# Designing a nanobody against the chaperone HslO

A glutamate projects from a helix of HslO, placing a negative charge beside a patch of leucine, isoleucine and alanine side chains. This mixed surface belongs to an Hsp33 family chaperone from Bacillota, and the binder facing it is a nanobody of 115 residues. Every structure and every effect on binding described here comes from computation, with nothing measured in the laboratory.

The target sequence, possibly a single domain of the protein: MKDYLIRGIDKTGNIRIFVATTTNMVEEARNNHNTSPTATAALGRALTAGSMMGVMMKNEKDRLTLKISGDGPIGTIMIVANNKVEIKGYVDHPYADVPSRDDGKLDVGRLVGSNGTITTIMDLGLKEPYIGQANLVSGEIAEDLATYYVISEQQPSAIGLGVLVDKDISVKAAGGYIIQLLPDVSDEDITKIEEAISKHLQYPL

The starting nanobody: EVQLVESGGGLVQTGDSLRLSCAASGSIRSSDYMAWFRQAPGKQRELVARVFSDGSTNYADFAKVRFTISRDTAKQTVYLQMSSLRPEDTAVYYCAVASILRYYWGQGTQVTVSS

Modelled complex:
């Protein structure tokens, strides 16, 4: 199955939507860095987020750096992306791992830790780069990025990120979404959009 | 539209306790959560604690031991009990109601902890 990135505006003109499948991208990163299952999930969520955030930038020369630095065993996660879905990522400690959660899912939040920061650096060809930052809230990455958009960008965003690692440690599936309001959307329409997201997509917070 | 009014801030000494409250007017959905944030001078606004509709809570590391968030759903009110206050807790504390795509903020209440 090929990786996809789709961006668009809904028919009503109220939201912009980014959807990505990144299974091959994350599997390639796993092979390049020899990441543990949980580190693969953490890096994969960050790569998926960085891919969608990258295409938000206007120009081919624009560069995004996404840095996630928590107090967990993985250390810092670093992503560099452009607007053509050309992306690189690494982690300080690719072999770090933690026990799965009680529901059997990989515990990305524990591996990353919740004490630290998420930072974006956007080099847009201007005099100085744009730098935004927020404190981590969970280390799960989607939730931390959503908080970043509220605090640093004043652009609340519905964000989902997921990486499924198979029993043989290979990446079975990876992908995510970012949904953002466009300007001047009524409270009534926002409510309808939120109900639709809750029914059809996993709520990131 | 939701409007939020914080109260309970003030000037206290190191080691004191303080209870903040925040009353919401307007419609709050069961899928929304309530939260406290704080912003110290020259610093970015940061999460302190949040409480979800099912009663579960989440705290920033600095708040885990010393602060307790609670919610009275009938009154649409959220509380932050702060104990063992320190000068670094000095900040404007903001109440929030969060939905998937929208945050509603109060005006903030000042907490000042003297050494």
């Amino acid at each position: 199955m090929k990786d996809y990135l789709i961006r668009g505006i809904d028919k009503t003109g109220n939201i912009r939507i980014f959807v990505a499948t990144t299974t091959n991208m994350v599997e390639e990163a796993r092979n390049n860095h020899n990441t543990s299952p949980t580190a693969t999930a953490a890096l994969g969520r960050a790569l998926t987020a960085g891919s969608m955030m990258g295409v938000m930038m206007k120009n081919e020369k624009d560069r995004l750096t996404l840095k996630i630095s928590g107090d967990g065993p993985i250390g810092t996660i670093m992503i560099v992306a452009n607007n053509k879905v050309e992306i690189k990522g690494y982690v300080d400690h690719p072999y770090a791992d933690v026990p799965s959660r009680d529901d059997g899912k990989l515990d990305v939040g524990r591996l990353v830790g919740s004490n630290g920061t998420i930072t974006t650096i956007m080099d847009l060809g201007l005099k100085e780069p744009y730098i935004g930052q927020a404190n981590l809230v969970s280390g799960e990455i989607a939730e931390d990025l959503a908080t970043y958009y509220v605090i640093s960008e004043q652009q609340p965003s519905a964000i989902g990120l997921g990486v499924l690692v198979d029993k043989d440690i290979s990446v079975k599936a990876a992908g995510g979404y970012i949904i953002q309001l466009l300007p001047d959307v009524s409270d009534e329409d926002i409510t309808k959009i939120e109900e639709a997201i809750s029914k059809h997509l996993q709520y990131p917070l | 539209e939701v409007q939020l009014v914080e109260s309970g801030g003030g000037l206290v000494q190191t080691g004191d306790s303080l209870r903040l409250s925040c009353a919401a007017s307007g419609s709050i959905r069961s899928s929304d959560y309530m939260a406290w944030f704080r912003q110290a001078p020259g610093k970015q606004r940061e999460l302190v604690a949040r409480v979800f509709s099912d009663g579960s809570t989440n705290y920033a590391d600095f708040a885990k031991v010393r602060f307790t968030i609670s919610r009275d759903t009938a009154k649409q009110t959220v509380y932050l009990q702060m104990s063992s206050l320190r000068p670094e807790d000095t900040a404007v504390y903001y109440c929030a109601v969060a939905s998937i795509l929208r945050y509603y903020w109060g005006q903030g209440t000042q907490v000042t902890v003297s050494s």

Residues are numbered sequentially along each chain, with no antibody numbering scheme. The glutamate is the target's Glu194, and in the starting model it accepts hydrogen bonds from the binder's CDR3 loop. Each mutant is made from the best design so far and compared with it.

## CDR1 and the start of CDR3

What does R29Y do in CDR1? It is predicted to leave binding about the same. The binder's Arg29 only grazes the target's Thr191 and Glu195, while the tyrosine rests against Thr191. Trading a charge for a ring seems to matter little at this peripheral spot, and the starting design stays.

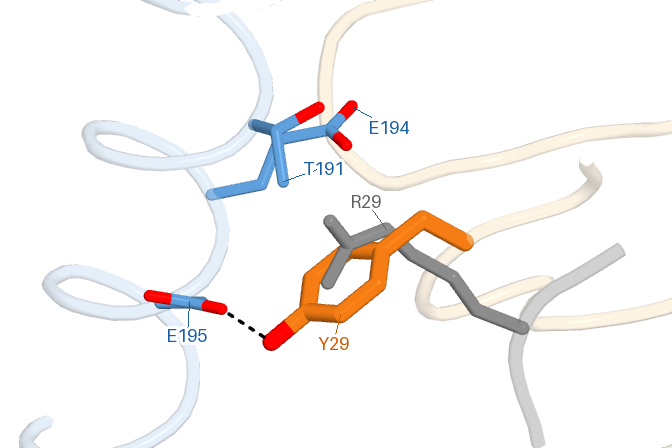
R29Y is shown near the target's Thr191, Glu194 and Glu195, with the old side chain gray, the new one orange and target residues blue. The close-ups each come from a single predicted structure, whose polar contacts are dashed; the description keeps to bonds found in a majority of the models.

What about the pair R29Y/A98R? This mutant is predicted to strengthen binding, and both edits are carried forward. In CDR3, Ala98 has no lasting contact with the target, whereas Arg98 reaches the backbone of the target's Ser157 and donates a hydrogen bond. The binder's Tyr33 also gains a hydrogen bond to the target's Glu143, although some framework contacts disappear. Tyr29 hardly meets the target and made no difference alone, so the arginine is the likely source of the gain.

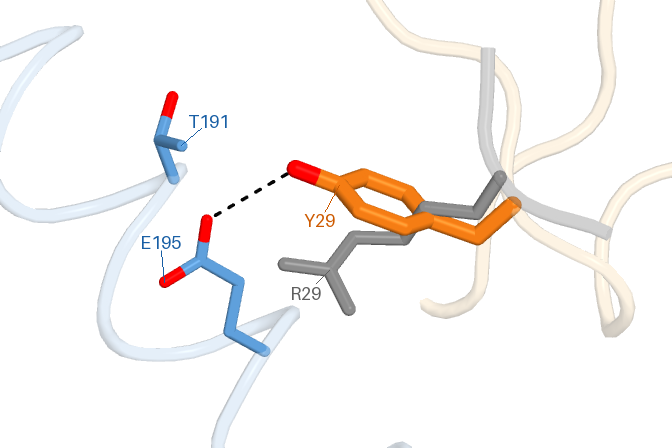
R29Y is shown beside the target's Thr191 and Glu195, with the old binder laid onto the new pose.

How does R98W/I100M fare? The predicted effect is strongly negative, and the mutant is discarded. It removes the arginine that bonds to the target's Ser157 and the isoleucine that lies against the target's Ile197 and Ser198. The model cannot place this binder reliably, so there are no new contacts to interpret, and the loss cannot be assigned to either edit.

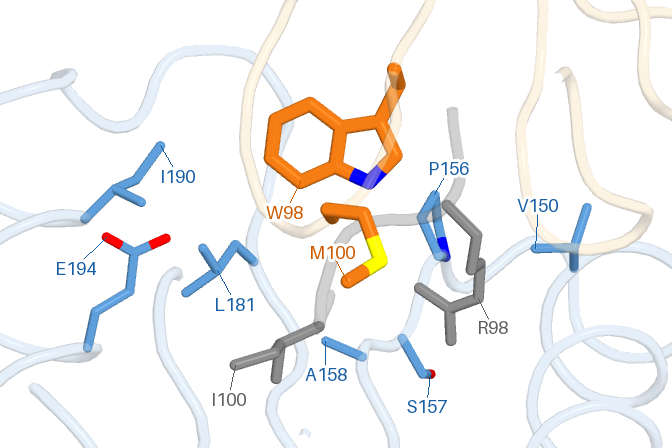
R98W/I100M is shown with target residues including Val150, Ser157, Leu181 and Glu194.

## The CDR3 tip and CDR2

What follows from L101V, at the tip of CDR3? It is expected to hurt, so leucine stays. The binder's Leu101 fits into a pocket lined by the target's Pro156, Ser157, Ala158, Leu181, Glu194 and Ile197, and its backbone hydrogen-bonds to Ser157 and Glu194. Valine keeps the bond to Glu194 but loses touch with Pro156, Ser157 and Ile197, giving up the backbone bond to Ser157 as well. It is probably too short to fill the pocket.

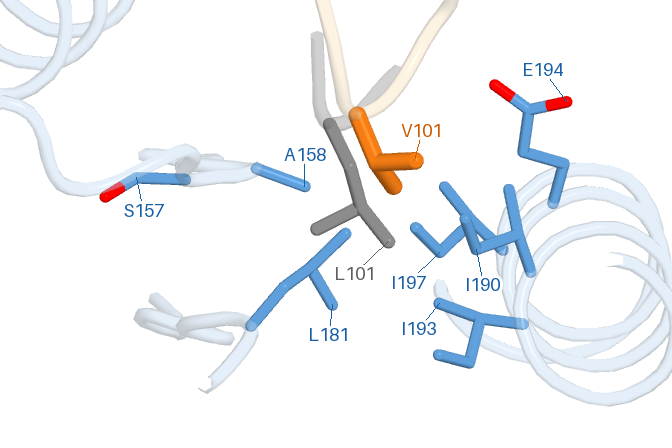
L101V is shown among the target's Ser157, Ala158, Leu181, Ile190, Ile193, Glu194 and Ile197.

What happens when R50Y/R102F replaces two arginines with aromatic rings? Binding is predicted to weaken, and neither edit is kept. Arg50 in CDR2 forms a salt bridge with the target's Glu143, and Arg102 in CDR3 forms one with the target's Asp187. Both bridges vanish. Tyr50 instead leans on the target's Val137, while Phe102 retains the arginine's contacts with Pro156 and Ile190 and adds Leu181. The new packing apparently cannot replace the charge pairs, though this mutant does not separate the two edits.

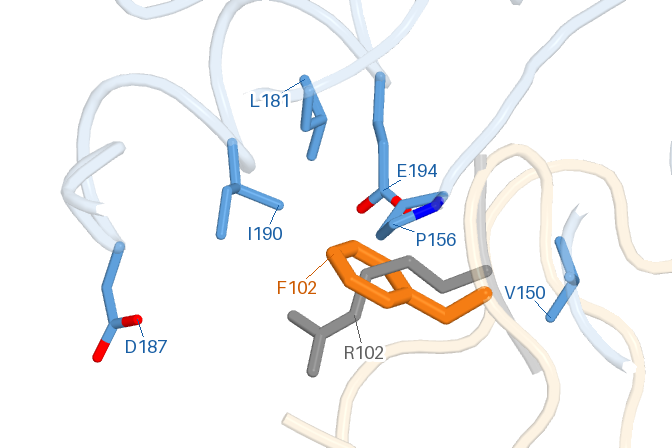
R102F is shown with the target's Val150, Pro156, Leu181, Asp187, Ile190 and Glu194.

How does R102W compare? It is expected to hurt a great deal and is dropped. Tryptophan covers the target's Pro156, Leu181, Ile190 and Glu194, but it cannot form the salt bridge with Asp187. The binder's Arg98 also loses its hydrogen bond to Ser157, and Leu101 comes away from Pro156. The bulky ring may disturb the neighboring loop residues as well as removing a useful charge.

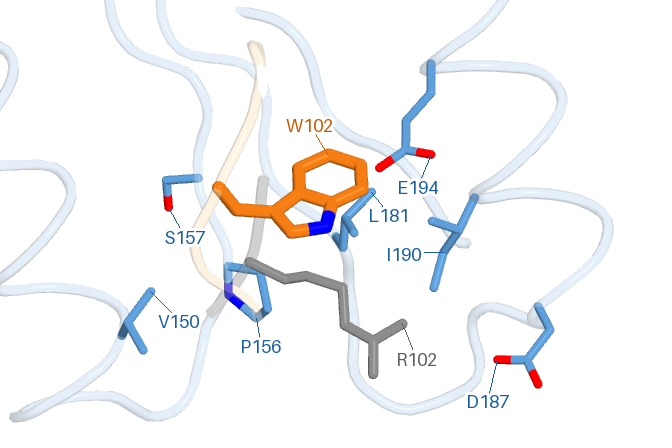
R102W is shown with target residues including Pro156, Leu181, Asp187, Ile190 and Glu194.

And R102F by itself? Here the predicted effect is strongly negative, with no trustworthy placement of the binder, so Arg102 remains. Both aromatic replacements fit the idea that this position needs a positive charge near the target's Asp187. The contacts do not explain why phenylalanine does less damage when Tyr50 accompanies it.

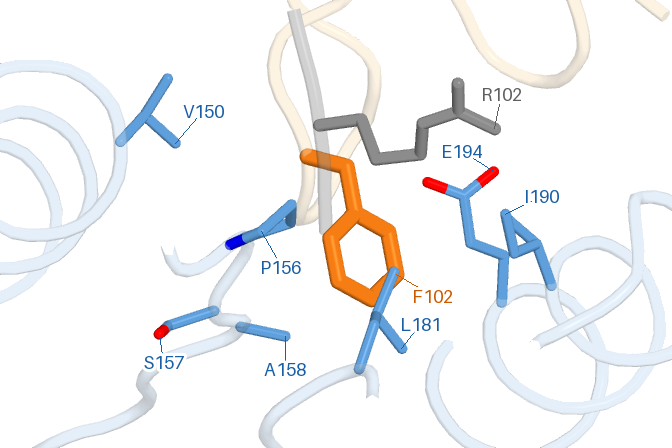
R102F is shown with target residues including Pro156, Ser157, Leu181, Ile190 and Glu194.

What is the effect of L101W? It is predicted to weaken binding severely, and it is set aside. No dependable model of the complex emerges. Leucine sits closely among the target's Ala158, Leu181 and Ile197, so a reasonable inference is that tryptophan's rigid double ring is too large for the space.

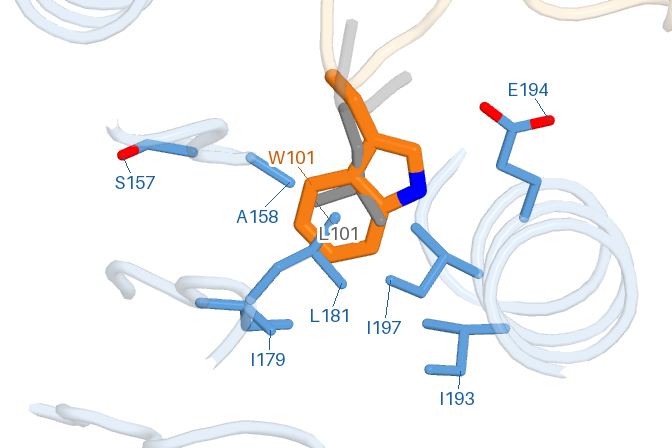
L101W is shown among the target's Ser157, Ala158, Ile179, Leu181, Ile193, Glu194 and Ile197.

Where does L101F/Y103I leave the design? The predicted effect is roughly neutral, and the best design so far is unchanged. Phe101 reaches further than leucine, adding the target's Ile179, Ile190 and Ile193, but it loses the backbone hydrogen bond with Ser157. Ile103 keeps the tyrosine's contacts with the target's Val150 and Ile151 and gives up Thr147. The edits could each be neutral or could cancel, and this mutant alone cannot tell us which.

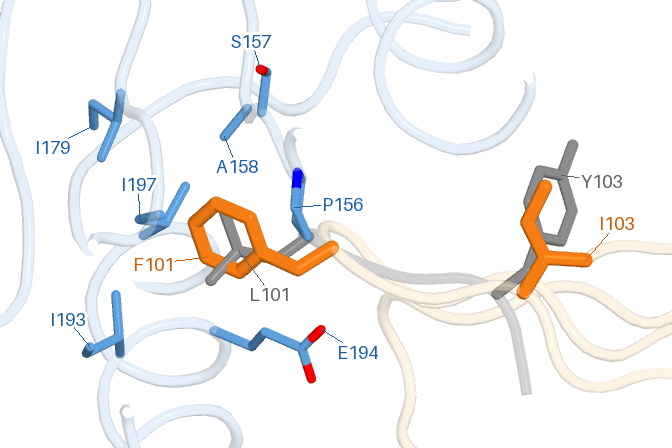
L101F/Y103I is shown with the target's Pro156, Ser157, Ala158, Ile179, Ile193, Glu194 and Ile197.

## Polar contacts around the pocket

What does S99N change in CDR3? Binding is expected to stay much as it is, so serine is retained. The binder's Ser99 hydrogen-bonds to the target's Glu194, whereas asparagine simply lies against it. The binder's Arg102 meanwhile gains a salt bridge to that glutamate, which may make up for the missing bond.

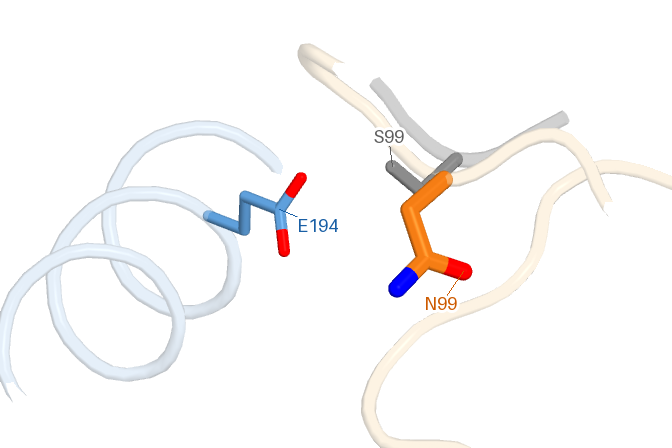
S99N is shown next to the target's Glu194.

What comes of removing a side chain with R98G? The edit is predicted to weaken binding and is not kept. Glycine makes no stable contact in place of the arginine's hydrogen bond to the target's Ser157. The binder's Leu101 also loses its backbone bond with Ser157 and its contact with Pro156. Arg98 may therefore help hold the loop in position, a role that small, flexible glycine is poorly suited to fill.

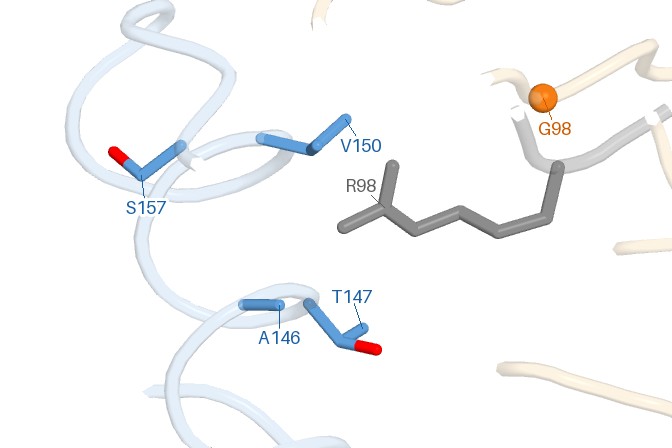
R98G is shown near the target's Ala146, Thr147, Val150 and Ser157.

What about the same substitution in CDR2, R50G? Its predicted effect is negative, so Arg50 stays. The salt bridge to the target's Glu143 disappears, as does the hydrogen bond from the binder's Tyr33 to that residue, and nearby framework contacts rearrange. As the only edit, it supports the inference that the arginine's pairing with Glu143 contributes to the interface.

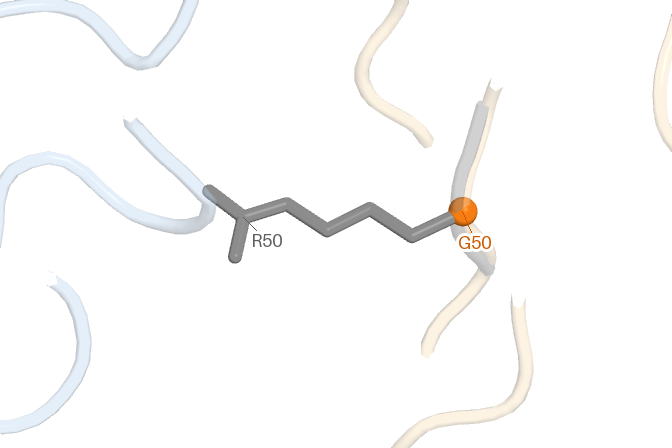
R50G is shown with the old binder laid onto the new pose and no target residue near enough to be drawn.

## CDR3 along the helices and strands

How does Y103I do alone? It is expected to help, and this mutant becomes the best design so far. The binder's Tyr103 touches Thr147, Val150 and Ile151 on a target helix, while isoleucine touches only Val150 in this model. Tyr33 also loses its hydrogen bond to Glu143, so the contacts do not explain the gain. A compact aliphatic side chain may simply suit this surface. The result also suggests that Phe101 offsets the benefit of Ile103 in L101F/Y103I.

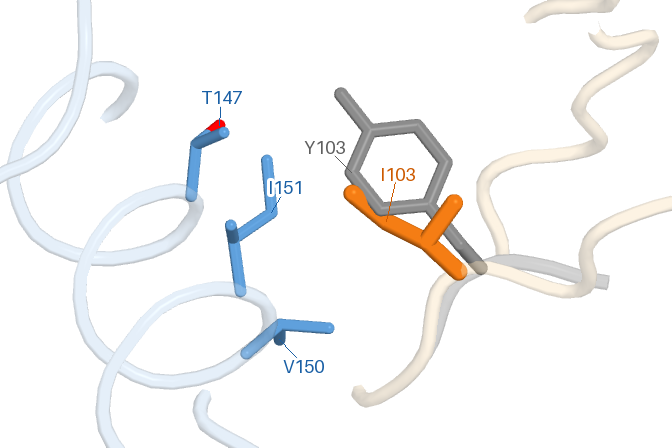
Y103I is shown against the target's Thr147, Val150 and Ile151.

What does L101M do in the pocket? Methionine is predicted to strengthen binding and is carried forward. It keeps leucine's contacts, including the backbone hydrogen bonds with the target's Ser157 and Glu194, and extends to the strand residues Ile179, Gln180 and Leu181. The binder's Arg98 switches its hydrogen bond from Ser157 to Thr147, and Tyr33 regains Glu143. A long, flexible side chain can plausibly go deeper than valine or leucine without forcing the backbone aside, as a ring may do.

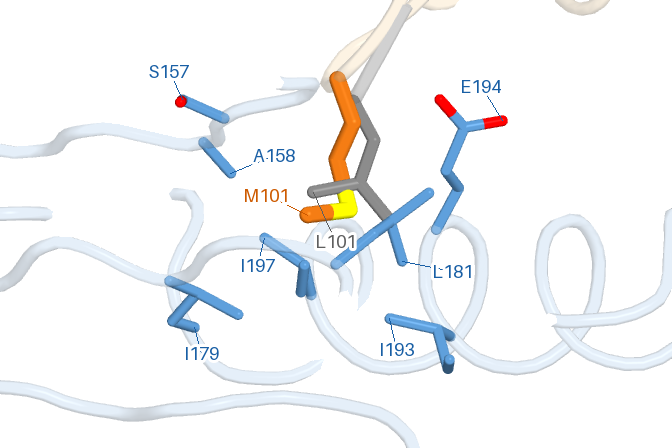
L101M is shown among the target's Ser157, Ala158, Ile179, Leu181, Ile193, Glu194 and Ile197.

What is the result of R98K, which keeps the positive charge? It is expected to hurt, and arginine stays. Arg98 now hydrogen-bonds to the target's Thr147, which lysine only brushes. The bond between the binder's Tyr33 and the target's Glu143 is lost too. Charge alone appears insufficient here, and arginine's longer reach and broad hydrogen-bonding tip probably matter.

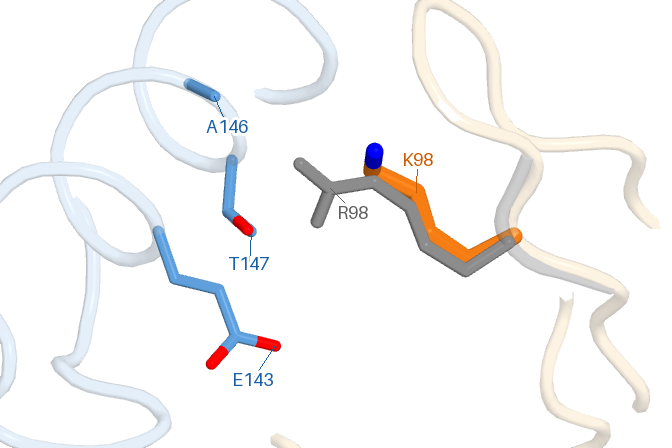
R98K is shown near the target's Glu143, Ala146 and Thr147.

How does S99R/M101F turn out? The predicted effect is large and negative, and neither edit is kept. Arg99 lies against the target's Glu194 without serine's hydrogen bond. Phe101 occupies the pocket but again lacks the backbone bond with Ser157. The binder's Arg102 also leaves Pro156 and Asp187 to pair with Glu194. The loop seems to be rearranged, though the blame cannot be divided between the edits.

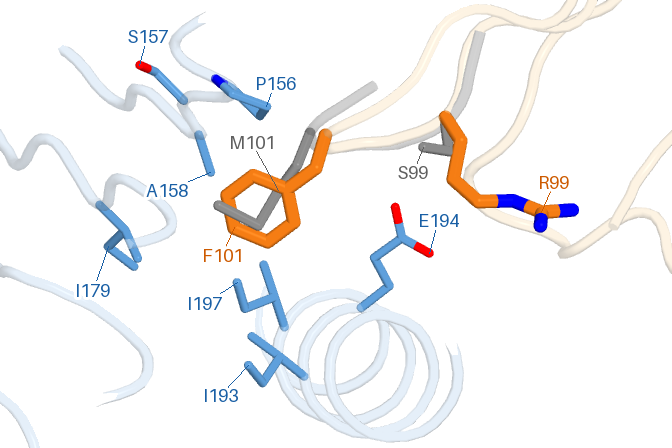
S99R/M101F is shown with the target's Pro156, Ser157, Ala158, Ile179, Ile193, Glu194 and Ile197.

## The whole interface

The best design overall carries R29Y/A98R/L101M/Y103I. It is predicted to bind far more strongly than the starting nanobody, and its interface is modelled with confidence.

Its sequence: EVQLVESGGGLVQTGDSLRLSCAASGSIYSSDYMAWFRQAPGKQRELVARVFSDGSTNYADFAKVRFTISRDTAKQTVYLQMSSLRPEDTAVYYCAVRSIMRIYWGQGTQVTVSS

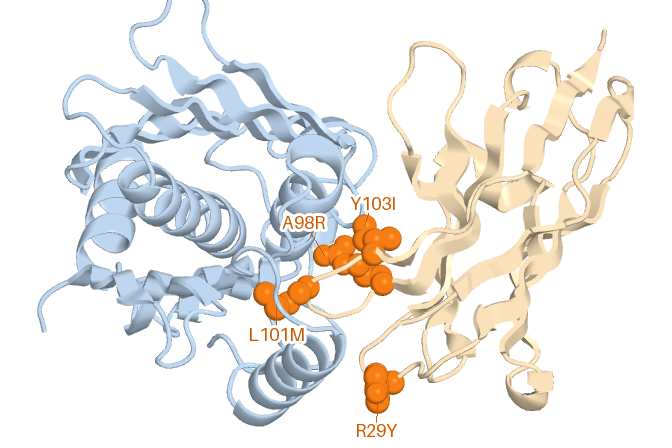
The final complex is shown with the target pale blue, the binder pale orange and the side chains that differ from the start as orange spheres.

The predictions favor a binder whose CDR3 places a long, flexible hydrophobic side chain in the target pocket formed by Ala158, Ile179, Leu181 and Ile197. Methionine at binder position 101 does this best among the residues tried, while preserving backbone hydrogen bonds to the target's Ser157 and Glu194. At position 103, isoleucine is preferred to tyrosine beside the target's Val150 and Ile151.

Around this core, the predictions favor three binder arginines: Arg50 paired with Glu143, Arg102 paired with Asp187, and Arg98 hydrogen-bonded to Thr147 or the Ser157 backbone. Position 29 accepts arginine or tyrosine, and position 99 accepts serine or asparagine. The changes to avoid are shortening the side chain at 101, putting aromatic rings at 101 or 102, and giving up any of those arginines, even for lysine at 98.